The target was a DUF22 domain-containing protein from Methanobacteriales.

Target sequence: MRIITRLDAVKKELAQAKAEKLDFQVGSISGNLRAIIANEDMEFQSGNIKSIEIKEIPIPANYLSYLSGYGSNSYGHTLAVDEEIPLPLSMERKADHAMFAAAKDCEIKKDDLLGVLILLPVHLTH

Starting minibinder sequence: HHLPPNELYVFPEDLPEFLELQREHRQEVRRLLDELRRTDDPEEFQRIVNQIIRANQRPLEESLRRFGGRGNEIRRRRRRQQ

Backbone model:
Amino acid sequence: MRIITRLDAVKKELAQAKAEKLDFQVGSISGNLRAIIANEDMEFQSGNIKSIEIKEIPIPANYLSYLSGYGSNSYGHTLAVDEEIPLPLSMERKADHAMFAAAKDCEIKKDDLLGVLILLPVHLTH
Amino acid sequence: HHLPPNELYVFPEDLPEFLELQREHRQEVRRLLDELRRTDDPEEFQRIVNQIIRANQRPLEESLRRFGGRGNEIRRRRRRQQ
Repeated sequence: MRIITRLDAVKKELAQAKAEKLDFQVGSISGNLRAIIANEDMEFQSGNIKSIEIKEIPIPANYLSYLSGYGSNSYGHTLAVDEEIPLPLSMERKADHAMFAAAKDCEIKKDDLLGVLILLPVHLTH
Repeated sequence: HHLPPNELYVFPEDLPEFLELQREHRQEVRRLLDELRRTDDPEEFQRIVNQIIRANQRPLEESLRRFGGRGNEIRRRRRRQQ
């Protein structure tokens, strides 16, 4: 399955109750996709790296988060998502900022798609 | 009676390796971000951005390779314990 790079398509899939559980599958592994969506306007010059507020992404306890490697924004790349307080894997967490690196002069607008976060559940077994 | 077949499973004996893999990833991305913030050259900037993109992908690939697809083993272990 390819990661969806258009904001409208991602928003459409995520707008449904099932869209919050949008699954992907690579072989026998599946997980969830979450859009990284700007929650403020911010101007960038080429080469700027700034923290930009995003719509909050809850990360459930015992989930790992990874950034998709595919570009989802024509002006740059989200290189990391941030939590206000770093918390252990065993606790619920929230991502509320993204570090966006601009490749071109641009203005990121509220609701722009900045990237895709991949959530994988981890089961500790005995 | 079915485990979700497509989830990541970590047995207790694998937990140290799993946590170390996640720690190494976070350290590498942090190191690259620090280097990127000090970079003034546009070509070097793009090179480091590409390195961060790859560094974000590698731990997912490694976690899936090392710890993925273990649903059948989980079911087998639970049957032995019951």

All structures were computed, and every statement about binding is a prediction drawn from a modeled interface, not a measurement.

## Design 1

I53M and N56H, both in binder helix 2, were together predicted to be neutral relative to the parent, the best design so far and here the starting sequence. Neither molecule could be placed reliably on the target, so no contacts could be assigned to the flexible methionine or the imidazole ring.

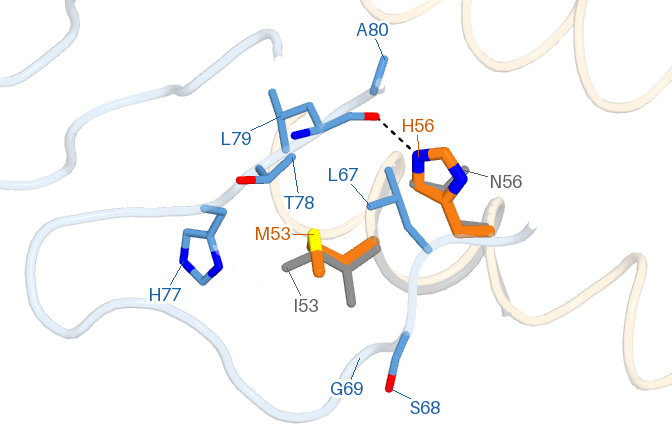
N56H and I53M with target L67, H77 and L79, showing old side chains in gray, new ones in orange and target residues in blue. Here and below, any dashes link polar atoms that lie close in one sampled model; the description keeps to bonds found in a majority of the models.

## Design 2

F45I, V49L and G68H in helix 2 were predicted to weaken binding. They removed an aromatic ring, lengthened an aliphatic side chain and replaced a glycine. The binding mode remained uncertain, leaving the loss unexplained.

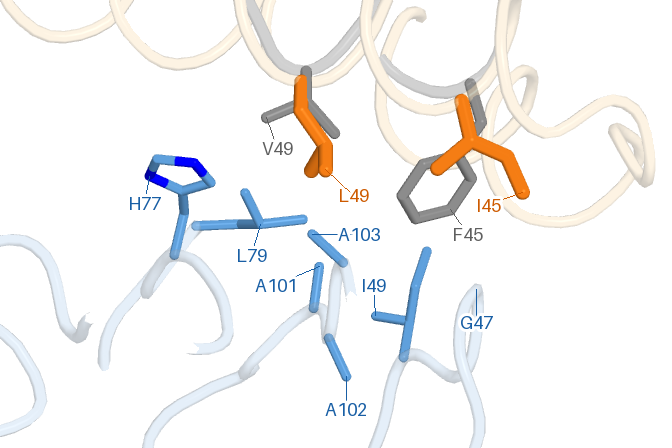
F45I and V49L with target G47, I49, H77 and L79.

## Design 3

L33Y and L36E in helix 1, with L64D in helix 2, were predicted to destabilize the complex. Two leucines became acidic and a third aromatic. Losing nonpolar surface may have been costly, although no dependable contacts supported that inference.

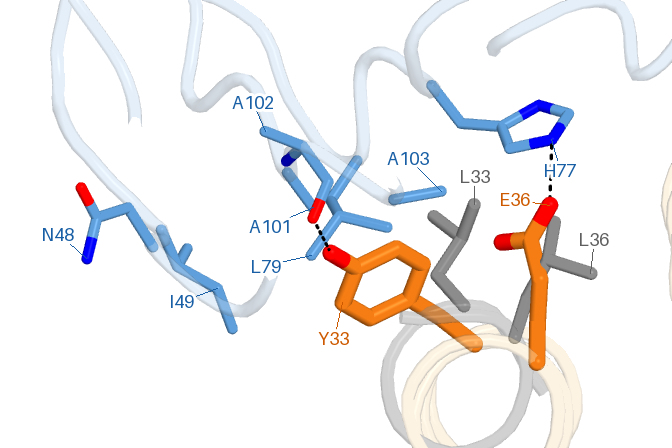
L33Y and L36E with target I49, L79 and A101, the parent binder superimposed on the new pose.

## Design 4

Combining V29M in helix 1 with G68L in helix 2 was predicted to be deleterious. Both changes added hydrophobic bulk, but the binder still lacked a well-defined position on the target.

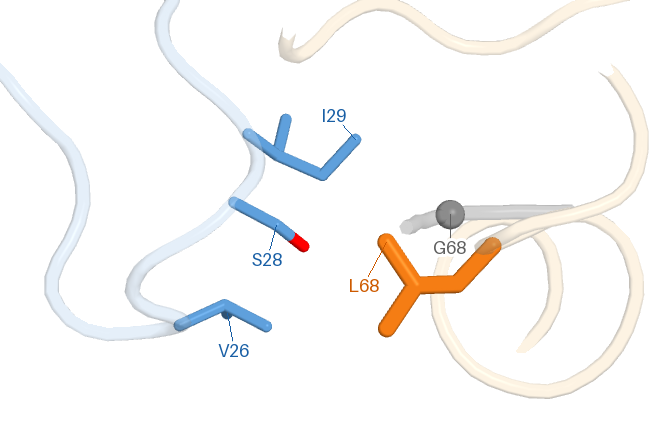
G68L with target V26, S28 and I29.

## Design 5

N6G in the N-terminal loop and L64I in helix 2 were predicted to leave binding essentially unchanged. Glycine allows more backbone conformations, and isoleucine moves the side-chain branch closer to the backbone. The pair did not resolve the binding mode and was not kept.

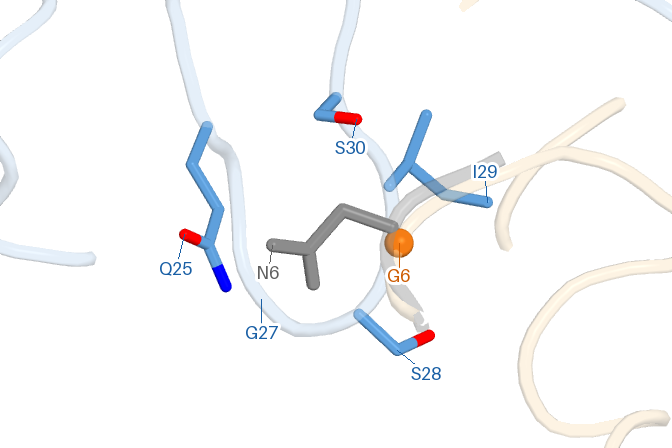
N6G with target S28, I29 and S30.

## Design 6

R37F in helix 1 and I53L in helix 2 were predicted to diminish binding. A positive charge gave way to an aromatic ring, and an isoleucine to its isomer. Neither site had trustworthy contacts before or after.

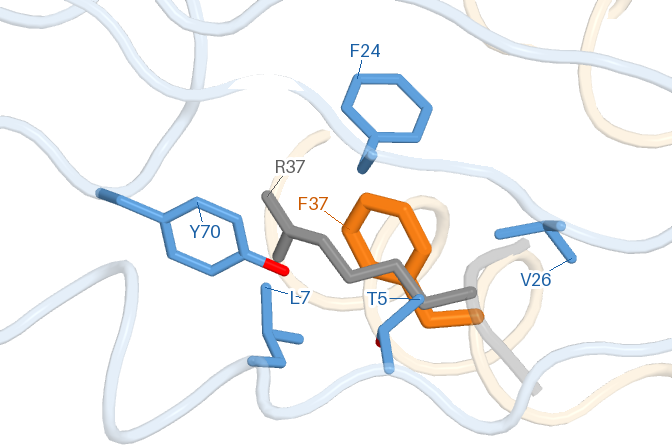
R37F with target L7, F24, V26 and Y70, the parent binder overlaid on the new pose.

## Design 7

Q22V in helix 1, with I53Q and N56L in helix 2, was predicted to weaken binding. Two amides became hydrophobic while an isoleucine became polar. With docking still ambiguous, the cost could not be traced to any one of them.

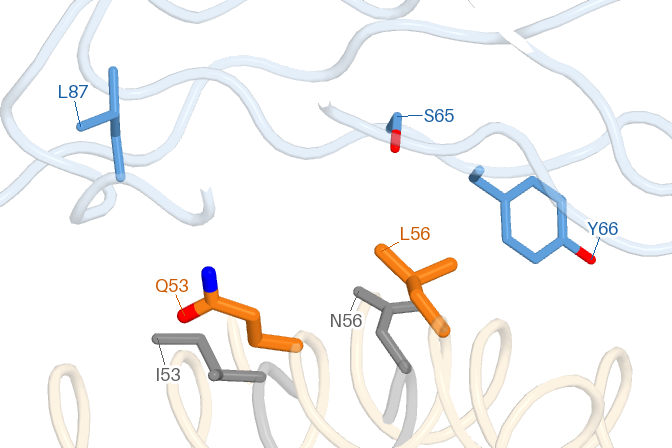
N56L and I53Q with target S65, Y66 and L87, the parent binder superimposed on the new pose.

## Design 8

V10N in the binder's strand and F18Y in helix 1 were predicted to destabilize the complex. Both added polarity, and asparagine generally suits a strand less well than valine. No reliable interface was available to test either explanation.

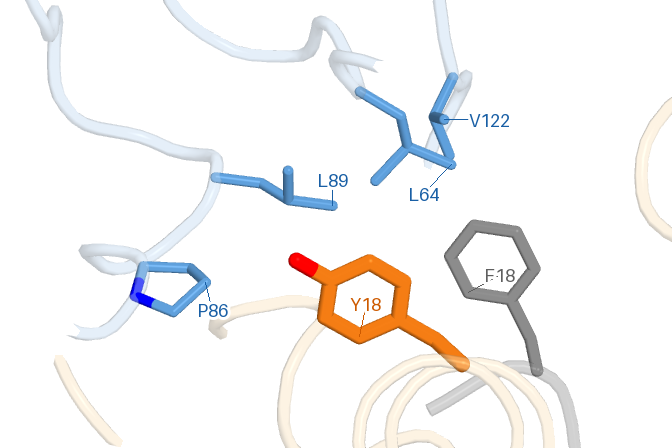
F18Y with target L64, P86, L89 and V122.

## Design 9

L8T in the strand, together with F45Y and L64W in helix 2, was predicted to be deleterious. The first change reduced nonpolar surface and the others enlarged side chains. The binder's orientation stayed unresolved, as did the cause.

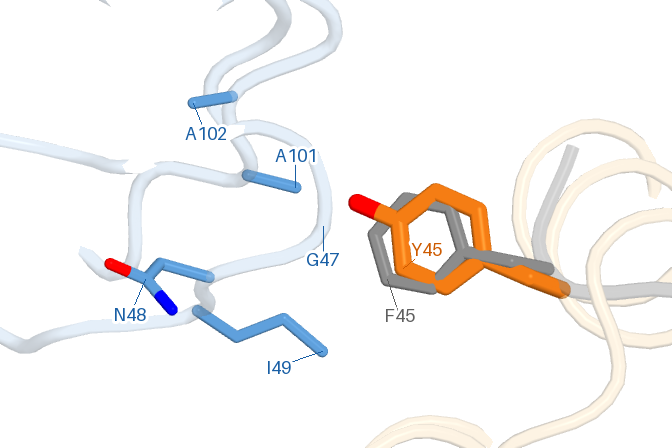
F45Y with target G47, I49 and A101.

## Design 10

Q22A in helix 1, with V49A and Q57M in helix 2, was predicted to diminish binding. Two side chains shrank to methyl groups and an amide became a thioether. Again, the model offered no firm contacts to account for the result.

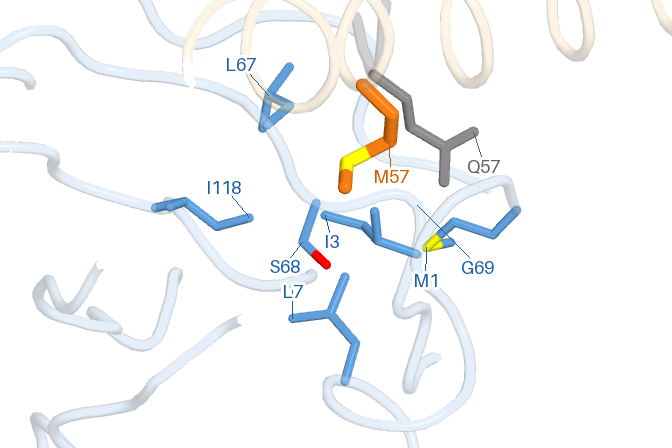
Q57M with target L67, G69 and I118.

## Design 11

E7F in the N-terminal loop and L33F in helix 1 were predicted to be neutral. Unlike the parent, this design had identifiable contacts: binder F7 lay against target P121, V122 and H123, and binder F33 against target L79 and A80. The rings suited these largely nonpolar patches but brought no net advantage, and the starting sequence remained the parent.

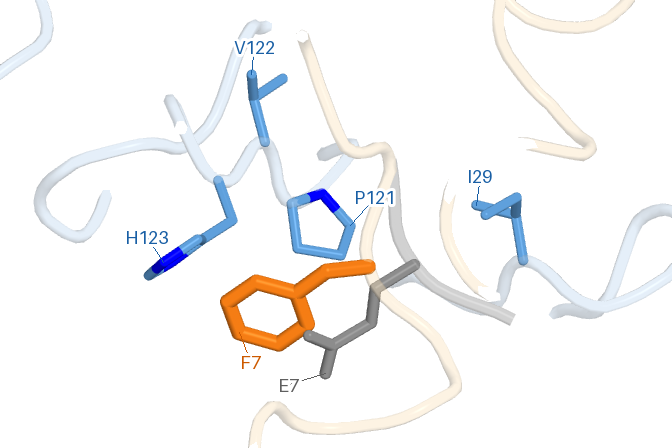
E7F with target I29, P121, V122 and H123.

## Design 12

L60M and L64K in helix 2 were predicted to weaken binding. Like the earlier design containing L64D, this one charged binder position 64 and fared worse. Both carried other changes and lacked a credible pose, so an aversion to charge was only a possibility.

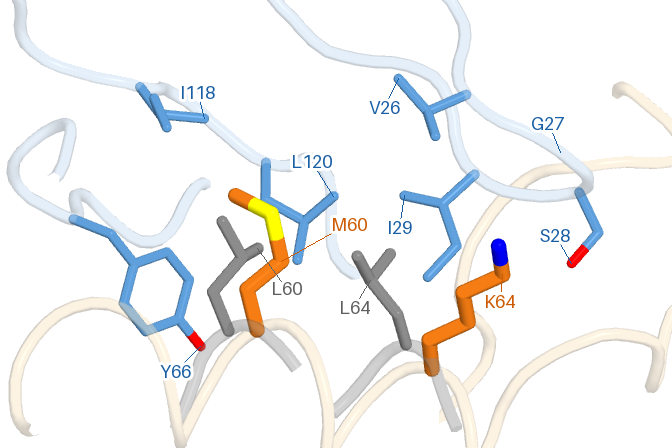
L60M and L64K with target V26, I29, Y66, I118 and L120.

## Design 13

N6G in the N-terminal loop and L33I in helix 1 were predicted to boost binding greatly. The parent's uncertain placement gave way to a defined interface. The backbone of binder G6 hydrogen-bonded to the backbone of target S28 and S30, and binder I33 nestled against target L79 and M99.

Glycine may have let the loop approach closely, while isoleucine matched a hydrophobic patch. N6G had brought no predicted gain alongside L64I, however, so the benefit could not be assigned to glycine alone. Both changes were carried into the new parent.

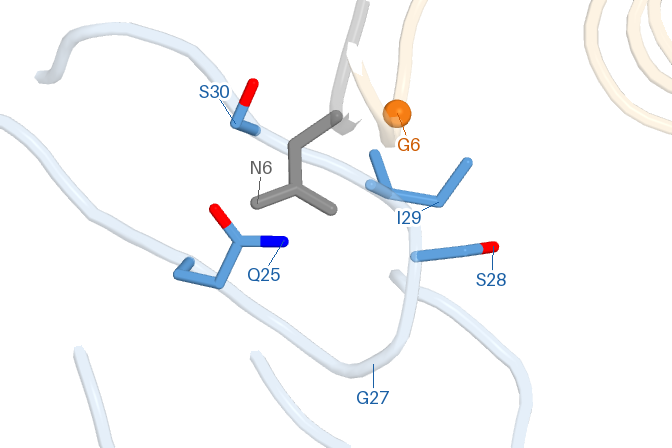
N6G with target G27, S28, I29 and S30.

## Design 14

F18R and L36M in helix 1, with S63P in helix 2, were predicted to destabilize the complex severely. In the parent, binder F18 had rested against target L64 and V122, binder L36 had contacted target I49, and binder S63 had hydrogen-bonded to target Y66. The variant lost its defined pose. Arginine beside a hydrophobic patch and a helix-disrupting proline without a hydroxyl were both plausible causes, but neither was tested alone.

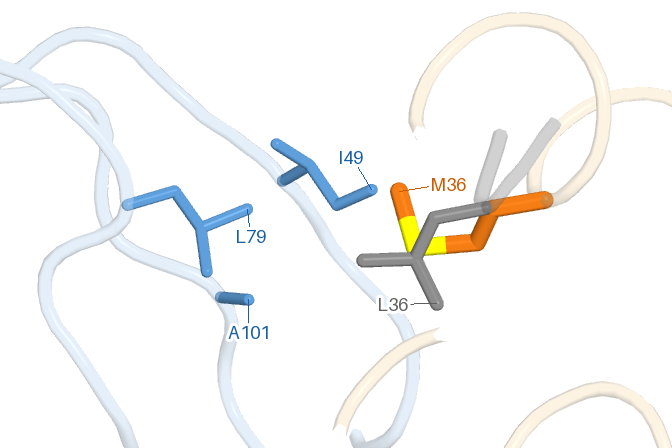
L36M with target I49, L79 and A101, the variant superimposed on the parent's pose.

## Design 15

P12E at the start of helix 1, with F45L and I74T in helix 2, was predicted to be strongly deleterious. Binder P12 had grazed target T125 and H126, whereas E12 formed a backbone hydrogen bond with T125. Binder F45 had covered target G47 and I49, but the smaller leucine only brushed G47. Binder I74 had leaned on target T125, while threonine made no persistent contact.

Binder G6 also lost its backbone bond to target S30, and binder Y9 its contact with target T125. These losses apparently outweighed the new hydrogen bond.

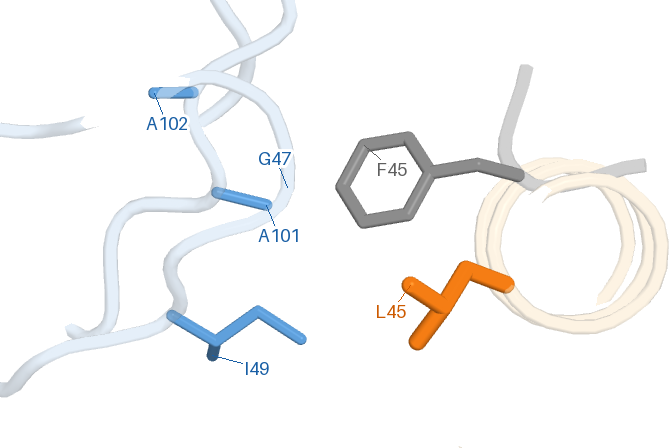
F45L with target G47, I49, A101 and A102.

## Design 16

E7Y in the N-terminal loop, with S63T and L64I in helix 2, was predicted to strengthen binding. Binder E7 had contacted target P121 and H123, hydrogen-bonding to the latter. Tyrosine gave up that bond but extended across P121, V122 and H123. Binder T63 preserved serine's hydrogen bond to target Y66, and the light contacts of position 64 shifted from target I29 and L120 to I3 and I29.

Elsewhere, binder L8 reached target I29 and binder L60 reached target I118. Broader nonpolar packing may explain the gain, although no single change could be credited. All three entered the parent.

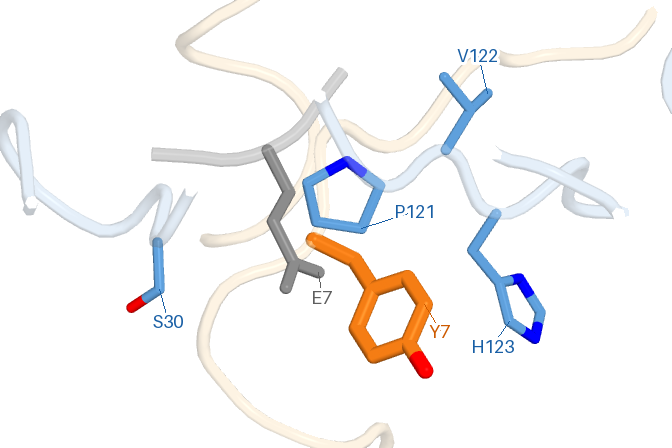
E7Y with target P121, V122 and H123.

## Design 17

E17A, L36A and R37Q in helix 1 were predicted to be beneficial. Binder position 17 had no lasting target contact with either side chain. Alanine at 36 retained only a trace of leucine's contact with target I49, while glutamine at 37 lay against I49 as arginine had. Binder I33 lost contact with target M99, and binder V49 with target H77.

The contacts did not explain the improvement. Alanine's helix preference or the removal of charge beside target I49 might have contributed. This design became the parent.

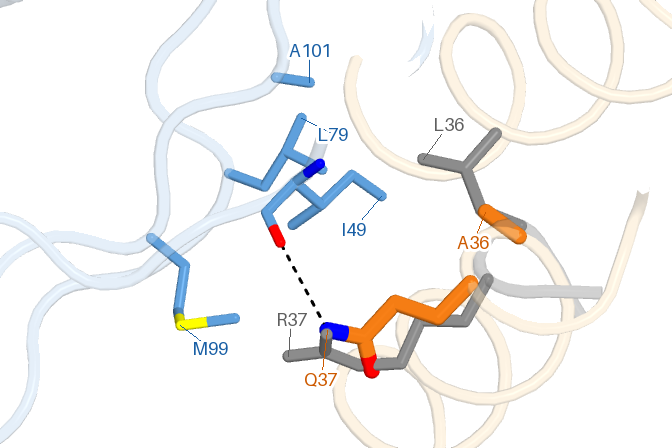
R37Q and L36A with target I49, L79, M99 and A101.

## Design 18

P16E and E20R in helix 1, with P59V in helix 2, were predicted to be neutral. Binder positions 16 and 20 engaged the target neither before nor after, and V59 met target Y66 as proline had. Binder L60 lost its contact with target L120. The changes were not retained.

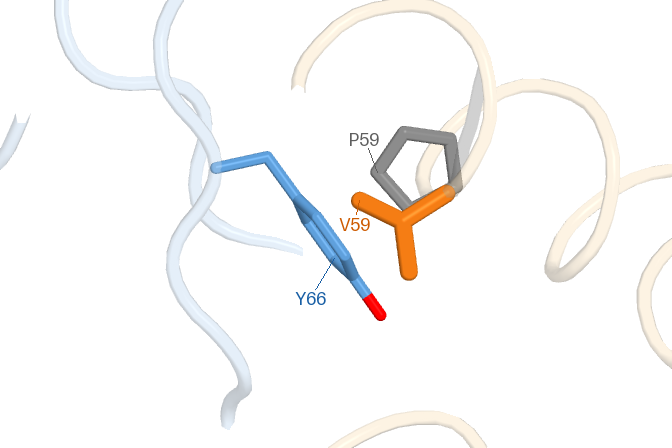
P59V with target Y66.

## Final design and target preferences

Design 17 was the best overall, carrying N6G, E7Y, E17A, L33I, L36A, R37Q, S63T and L64I. It had a well-defined modeled interface and was predicted to bind far better than the starting sequence.

Final sequence: HHLPPGYLYVFPEDLPAFLELQREHRQEVRRLIDEAQRTDDPEEFQRIVNQIIRANQRPLEETIRRFGGRGNEIRRRRRRQQ

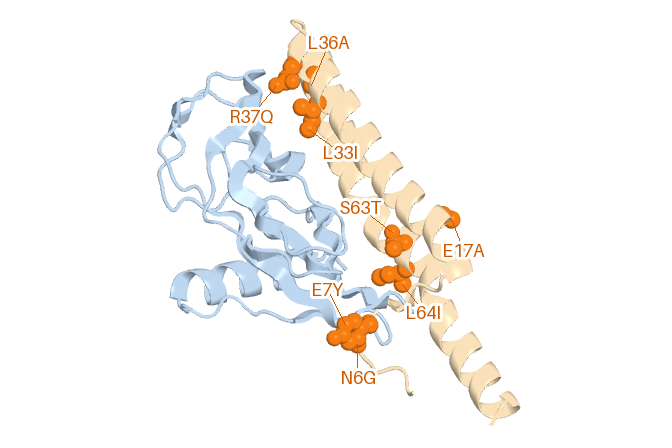
The final complex, with the target in pale blue, the binder in pale orange and side chains differing from the start as orange spheres.

The predictions favored a binder that paired its backbone with the target's. Binder G6 bonded to target S28 and S30, L8 to target P121 and H123, and V10 to target H123 and T125. This segment was best served by glycine at 6, an aromatic ring at 7, and nonpolar side chains at 8 and 10, which covered target I29, V122 and L124. Binder Y9, F11 and P12 gathered around target T125.

On the helices, the favored design matched hydrophobic side chains to largely nonpolar target patches. Binder F18 met target L64 and V122, I33 and I52 met target L79, and F45 met target G47 and I49. Binder I53 lay against target H77, L60 against target Y66, I118 and L120, and I64 against target V26 and I29. Neutral polar groups completed the interface: binder Q22 and T63 hydrogen-bonded to target Y66, N56 bonded to the backbone of target L79, and Q37 lay beside target I49.

With the caveat that changes were always made in groups, the predictions argued against charge at binder positions 18 and 64, proline at 63, smaller side chains at 45 and 74, and polar replacements at 8 and 10.